# Antibody Fv mutants against a glycosyltransferase 2-like domain-containing protein

The target was a glycosyltransferase 2-like domain-containing protein from Protostomia, possibly a single domain of it.

Target sequence: MKHQEDLPDTSIIVCFHNEAWSVLLRTVHSILDRTPDKLLREIILVDDFSDMPHTKDPLSKYMAQFPKVKIFRLQKREGLIRARLHGAAIAKGKVLTFLDSHCECVEG

Starting Fv, numbered sequentially along each chain: VH: EVQLQQSGAEVVRSGASVKLSCTASGFTVDDSVLHWVKQRPEKGLEWIGWILDDDNKKYVPKFQGKATMTADTSSNTAYLQLSSLTSEDTAVYYCNAIVVIEDELVNYWGQGTLVTVSA VL: DIVMTQSQKFMSTSVGDRVSITCKASQNIENALAWYQQKPGQSPKLMIYSASSRNTGVPDRFTGSGSGTDFTLTISNMQSEDLADYFCQQSYSKYWTFGAGTKLELK

The two are predicted to dock like this:
């Protein structure tokens, strides 16, 4: 049995491309709600070159209220695997967790 | 245009329950995070919680058991039910939504509903 | 809970004045602070988010400053329509809290 002080903190990486506003909000709010504060190092929203207006300044403005949320915007469309690698490269948590609610729509 | 229209003032007896409504226009209630806020003059503003839908919501611990938030997409209305009312529940209750309209983030508030709890 | 303290409940001011409203957090909240304006009989209106960013449509005379525990809302060249209650609010923790408010009154 581990002491809580022994558990490593986590960077949660969420990649998206033109994801719906409600889905982005639900994802972030659920992570913040169910992850203990001391275990959550950061949430990294990796924007895989979205072009829908709500993913730009409105998203930045909304997420600015959450200190642990970071948005990293890719300068070209990379696809899921490379977007996750970009998130991993900047992550500061000892553990990485990848979440992507959009992947369920395109699994094949 | 974005509007949040709240139900009218309520006078209710101690020990009873009341259900307040907040009807949205210009957006759908399940496309936003909707917040409920309590305001008493000497106590200021108190956040009750947030709701995306009936399966995605969070209450401040003080209000767990006191407040129940629900949303009905068919009527585009969010509800706040308050149970086991006491004089401490006398307050104005606001709904608030943060939505994207035409490329802008809008932080919008309903007009408030006064609940008065009588003995 | 993070306690947000606005030490002055009331402030008397005149049109044209520079007014500063303070808010102190009980712990470091970084820049996770918003300022709301509430006029009599109206609902709150978001003025400043992230400590210093003006919400859309907020006049330039409203300036937010500070970080950590000490925050200030400054109104330069105060106008009669600025007479209102002003509340700070932190979003640093899972459970948002508000200051008790500062009411601006005309001398």

All structures and binding outcomes below were computed, and none rests on an experimental measurement.

## 1. Heavy-chain D31F and L105F with light-chain N55V

Heavy-chain L105, in CDR-H3, packed against the target's helical residues W21, P58, K61 and Y62. Heavy-chain D31, in CDR-H1, grazed target W21 and S22, while light-chain N55, in CDR-L2, made no consistent contact.

The mutant bearing these changes was predicted to perform far worse than the baseline, which at this point was the starting Fv. It could not be placed reliably on the target. A rigid phenyl ring may have fitted poorly where leucine had nestled among several side chains, but the other changes could equally have been responsible.

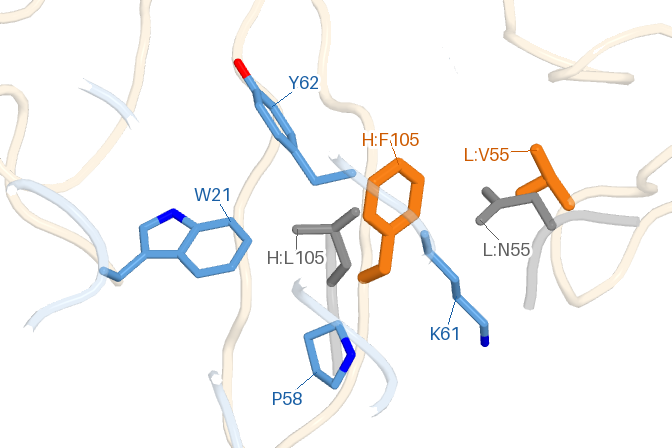
Heavy-chain L105F and light-chain N55V with target W21, P58, K61 and Y62; in the close-ups, old side chains are gray, new ones orange and target residues blue. The close-ups each come from a single predicted structure, whose polar contacts are dashed; a bond that most other predictions lack is treated as absent in the text.

## 2. Heavy-chain V33I and L105P with light-chain S50P

Heavy-chain V33, in CDR-H1, rested on target L25 and H29, a helical turn apart. Heavy-chain L105 lay against target W21, P58, K61 and Y62, and light-chain S50, in CDR-L2, brushed target A64 and Q65.

Checked in silico, the combination looked like a large downgrade, and no dependable binding arrangement emerged. Proline restricts the backbone and removes its amide hydrogen, so either new proline could have distorted a binding loop. The individual effects were not separated.

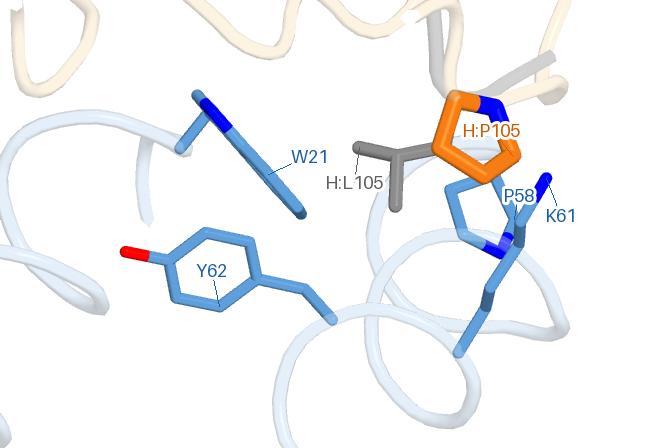
Heavy-chain L105P, laid onto the earlier design's pose, with target W21, P58, K61 and Y62.

## 3. Light-chain Y49M, Y92I and K94H

Light-chain framework residue Y49 lay against target K61. In CDR-L3, Y92 packed on target loop residue P67, while K94 leaned on target D33 and hydrogen-bonded to the backbone of D33 and T35.

This mutant was flagged for a possible large loss of affinity, and its position on the target was unresolved. Histidine is shorter than lysine and mostly uncharged, so it may have failed to reach the same backbone groups. Two aromatic side chains were removed at the same time, however, leaving the cause open.

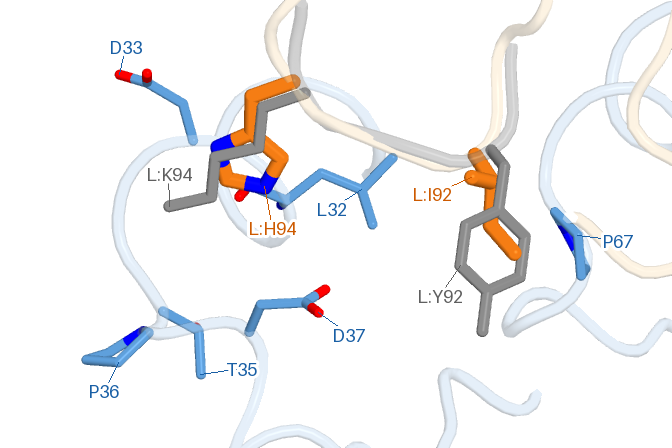
Light-chain K94H and Y92I with target L32, D33, T35, P36, D37 and P67.

## 4. Heavy-chain D31S, L52R and D103S

Heavy-chain L52, in CDR-H2, packed against target R26. Heavy-chain D31 made only glancing contact with target W21 and S22, and D103, in CDR-H3, rested on target P53.

The Fv carrying these changes was predicted to fall far below the baseline, with no trustworthy model of the complex. L52R put a positive charge at a position facing a target arginine, making repulsion a plausible explanation, although this mutant did not isolate it.

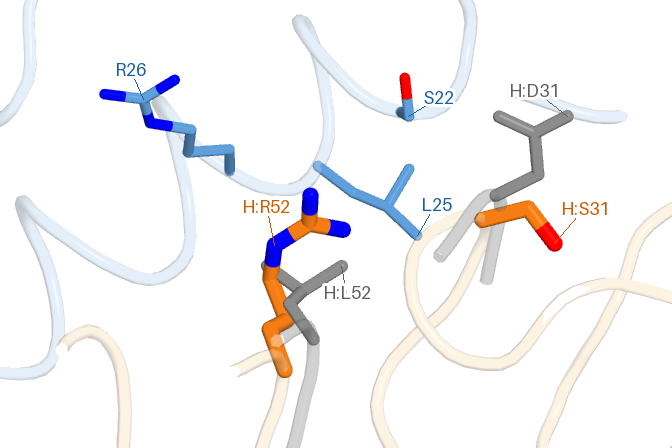
Heavy-chain L52R and D31S with target S22, L25 and R26.

## 5. Light-chain Y49D

This single change replaced the framework tyrosine that packed against target K61 with a short, acidic side chain.

In silico, it appeared to be a severe downgrade, and the Fv had no well-defined placement. Aspartate might have been expected to pair with the lysine, but nearby opposite charges do not guarantee a salt bridge. One possibility is that the carboxylate lost contact with water without reaching a partner, though no structure was available to support this.

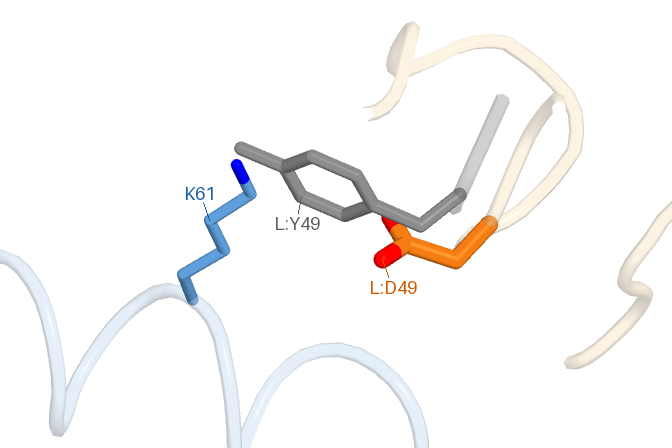
Light-chain Y49D with target K61.

## 6. Heavy-chain V33W with light-chain K94F and W96N

Heavy-chain V33 contacted target L25 and H29. In CDR-L3, light-chain K94 hydrogen-bonded to the backbone of target D33 and T35, and W96 packed on target Q65 and F66.

The prediction flagged a possible steep drop in affinity and gave no credible bound structure. Tryptophan may have crowded the target helix, phenylalanine could not supply lysine's side-chain hydrogen bonds, and asparagine offered little nonpolar surface to target F66. Any of these could have contributed.

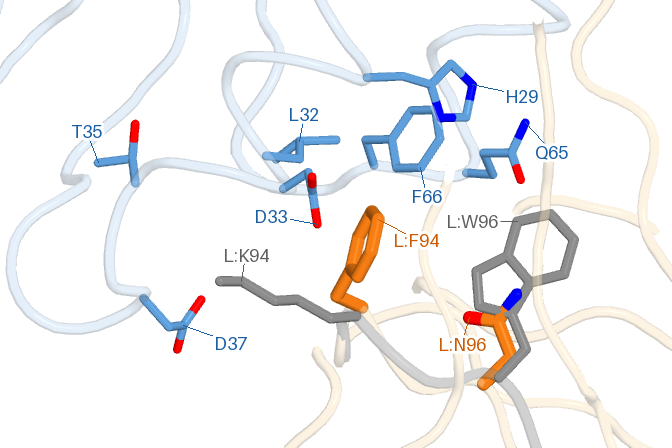
Light-chain K94F and W96N with target H29, L32, D33, T35, D37, Q65 and F66.

## 7. Heavy-chain N56S and D103G with light-chain Y49T

Heavy-chain N56, in CDR-H2, lay against target R26, and heavy-chain D103 against target P53. Light-chain Y49 packed on target K61.

The mutant was predicted to perform much like the baseline and was not carried forward. Heavy-chain S56 hydrogen-bonded to target R26, while G103 only skimmed target P53 and P58. Light-chain T49 made no steady contact, and light-chain K94 lost its bond to the target T35 backbone.

Gains and losses may have cancelled. Because the tyrosine was dispensable in this combination, the Y49D result probably reflected the introduced aspartate more than the missing ring.

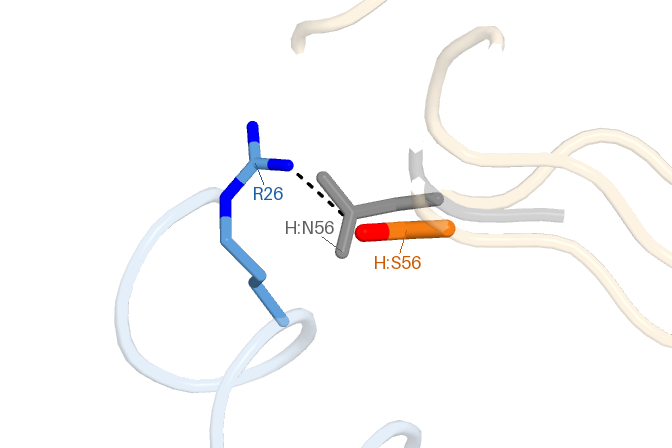
Heavy-chain N56S with target R26.

## 8. Heavy-chain D30S

Heavy-chain D30, in CDR-H1, sat at the edge of the interface, in marginal contact with target S22 and R26.

Computationally, the change looked neutral, and the baseline was retained. Heavy-chain S30 formed a backbone hydrogen bond to target R26, and heavy-chain L105 gained one to target K61. These brought no evident benefit, perhaps because exposed hydrogen bonds largely replace bonds to water.

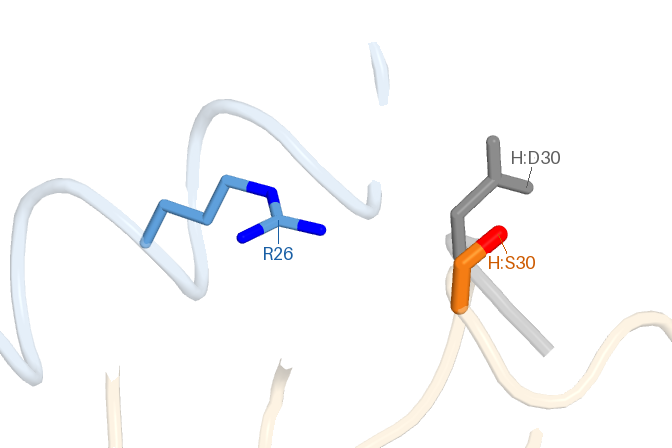
Heavy-chain D30S with target R26.

## 9. Heavy-chain N56F with light-chain Y92R

Heavy-chain N56 packed only on target R26, and light-chain Y92 on target P67.

The pair was flagged for a possible affinity gain and became the new baseline. Heavy-chain F56 spread across target R26, H29 and S30. Light-chain R92 kept the contact with target P67 and formed a salt bridge with D37, despite approaching the like-charged K68. Light-chain E30 also came to rest on target P67, and light-chain S50 bonded to the target A64 backbone. Heavy-chain W50 lost its packing on target H29, and light-chain K94 its bond to target T35.

Broader coverage of the helix and the new charge pair were both plausible contributors, but neither change was tested alone.

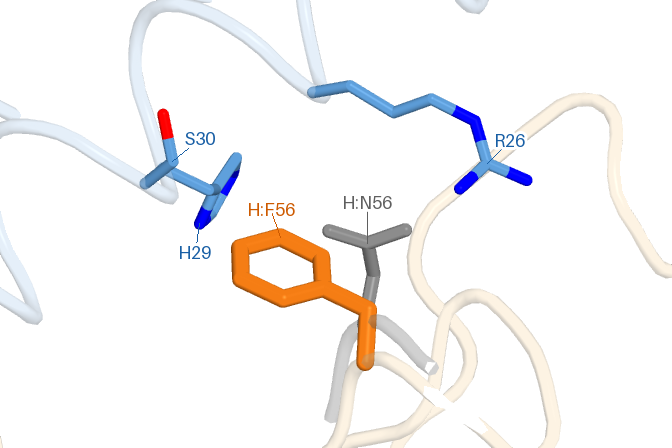
Heavy-chain N56F with target R26, H29 and S30.

## 10. Heavy-chain I98L with light-chain S91T and W96F

Heavy-chain I98, in CDR-H3, packed on target Y62. In CDR-L3, light-chain S91 hydrogen-bonded to the target Q65 backbone, and W96 contacted target Q65 and F66.

The Fv bearing these changes was predicted to outperform the baseline and replaced it. Heavy-chain L98 still packed on target Y62, light-chain T91 preserved the hydrogen bond, and light-chain F96 packed on target F66 alone. Heavy-chain W50 regained target H29, while heavy-chain D103 lost target P53.

The contacts did not clearly explain the gain. Together, these conservative changes may have refined the fit while preserving each position's chemistry.

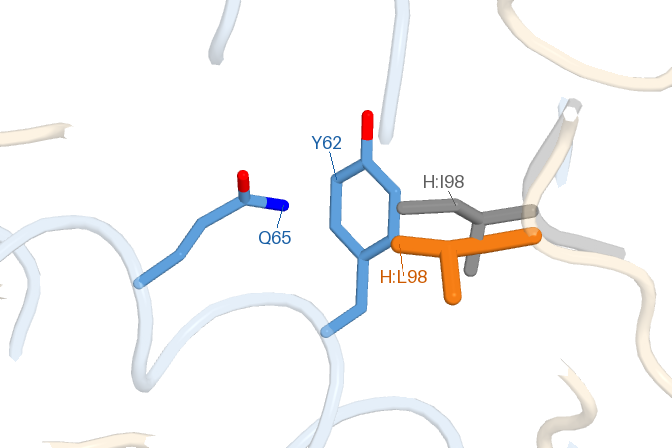
Heavy-chain I98L with target Y62 and Q65.

## 11. Heavy-chain L52R with light-chain N31G and Y49F

Heavy-chain L52 packed on target R26. Light-chain N31, in CDR-L1, grazed target P67, and Y49 by now contacted target A64 as well as K61.

Evaluated in silico, this set looked like a major downgrade and was dropped. Heavy-chain R52 bonded to the target S22 backbone and still packed on R26, bringing like charges together. Light-chain G31 made no consistent contact, and F49 retained only target K61. Heavy-chain V100 lost target H54. Hydrogen bonds that the baseline made to target K61, from the heavy-chain L105 backbone and light-chain N55, also disappeared.

Repulsion from target R26 would fit both mutants containing L52R, although each carried other changes.

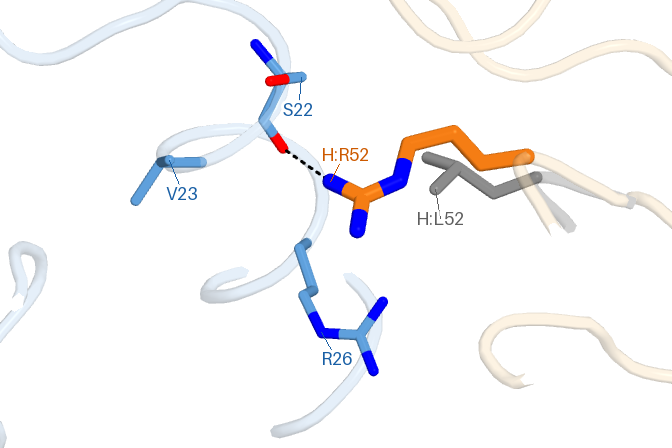
Heavy-chain L52R with target S22, V23 and R26.

## 12. Heavy-chain D31S

Heavy-chain D31, lightly touching target W21 and S22, was this time changed alone.

The change was marked as probably having no effect on predicted affinity and was not kept. Serine made the same faint contacts, suggesting that the charge here mattered little. Although the baseline had since changed, this pointed to heavy-chain L52R or D103S as the likelier liability in mutant 4.

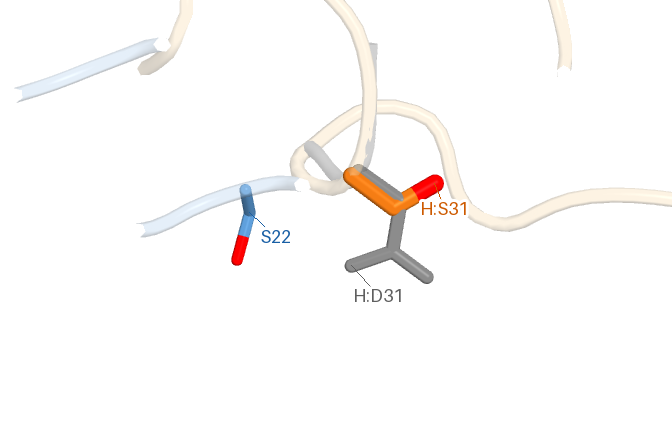
Heavy-chain D31S with target S22.

## 13. Heavy-chain V33L

In this baseline, heavy-chain V33 packed on target H29 but no longer on L25.

The mutant was predicted to bind better and was adopted as the baseline. Heavy-chain L33 contacted both target L25 and H29, so its extra reach probably filled a small gap against the helix. Isoleucine and tryptophan had appeared here only alongside other changes in poorly performing mutants, so their own suitability remained unknown.

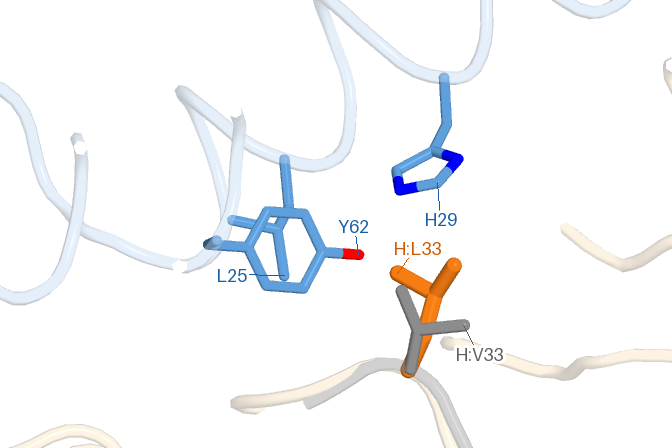
Heavy-chain V33L with target L25, H29 and Y62.

## 14. Heavy-chain D53E and K58I

These heavy-chain CDR-H2 residues both formed salt bridges, D53 with target R26 and K58 with target D33, on which it also packed.

In the computed comparison, the pair looked like a large downgrade and was not retained. Heavy-chain E53 kept the bridge to target R26, whereas I58 merely packed on target D33. New bridges formed from heavy-chain D55 to target R26 and from light-chain K94 to target D33, evidently without compensating.

Replacing a charged partner of target D33 with a nonpolar group was the more obvious suspect, but the longer glutamate may also have disturbed the loop.

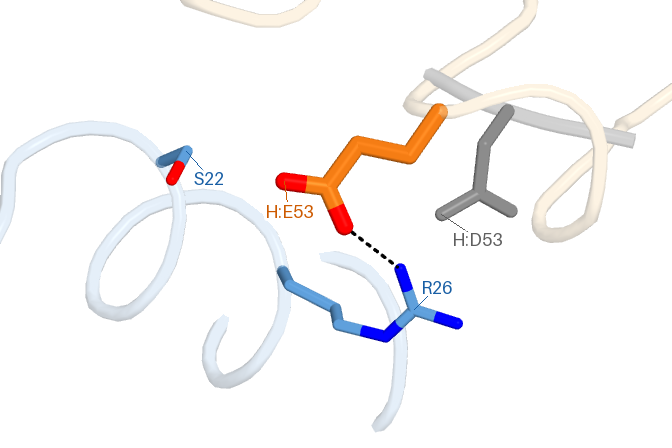
Heavy-chain D53E with target S22 and R26.

## 15. Heavy-chain S32H and F56I

Heavy-chain S32, in CDR-H1, made slight contact with target W21 and L25, while F56 covered target R26, H29 and S30.

This mutant was flagged for a possible loss of affinity, and the baseline stood. Heavy-chain H32 packed on target W21, but I56 reached only target R26. The reduced coverage was consistent with a flat ring suiting this helix face better than a compact, branched side chain, although a cost from the histidine could not be excluded.

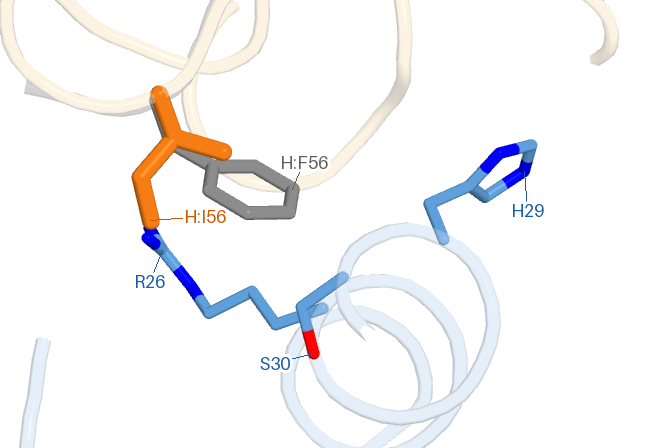
Heavy-chain F56I with target R26, H29 and S30.

## Final design and the target's preferences

The best design was mutant 13, which carried heavy-chain V33L, N56F and I98L and light-chain S91T, Y92R and W96F. It was predicted to bind far better than the starting Fv, with a confidently modelled interface.

Final Fv: VH: EVQLQQSGAEVVRSGASVKLSCTASGFTVDDSLLHWVKQRPEKGLEWIGWILDDDFKKYVPKFQGKATMTADTSSNTAYLQLSSLTSEDTAVYYCNALVVIEDELVNYWGQGTLVTVSA VL: DIVMTQSQKFMSTSVGDRVSITCKASQNIENALAWYQQKPGQSPKLMIYSASSRNTGVPDRFTGSGSGTDFTLTISNMQSEDLADYFCQQTRSKYFTFGAGTKLELK

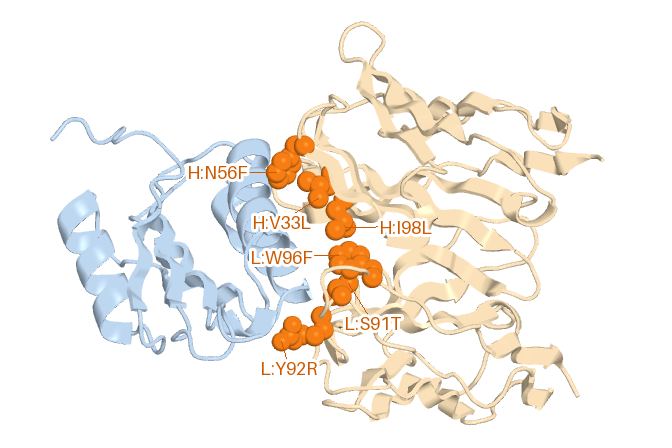
The whole final complex, with the target in pale blue, the binder in pale orange and side chains that differ from the start as orange spheres.

Along the target helix bearing L25, R26, H29, S30 and D33, the predictions favored broad packing flanked by complementary charges. Heavy-chain L33, W50, L52 and F56 supplied the packing, while heavy-chain D53 and K58 paired with target R26 and D33. The target patch formed by W21, H54, P58, K61 and Y62 accommodated medium-sized aliphatic side chains, namely heavy-chain L98, V100 and L105.

Around target Q65, F66 and P67, the favored light chain had a small hydroxyl side chain at 91, an aromatic ring at 96 and an arginine at 92 that reached target D37. Light-chain K94 bonded to the target D33 backbone, and light-chain Y49, S50 and N55 engaged target K61 and A64. Only the benefit of heavy-chain V33L was shown in isolation, and serine at heavy-chain 30 or 31 made little predicted difference.

The predictions argued most directly against aspartate at light-chain 49. With less certainty, since the changes came in groups, they also disfavored a positive charge at heavy-chain 52, loss of the lysine at heavy-chain 58 or light-chain 94, loss of the ring at heavy-chain 56, and phenylalanine or proline at heavy-chain 105.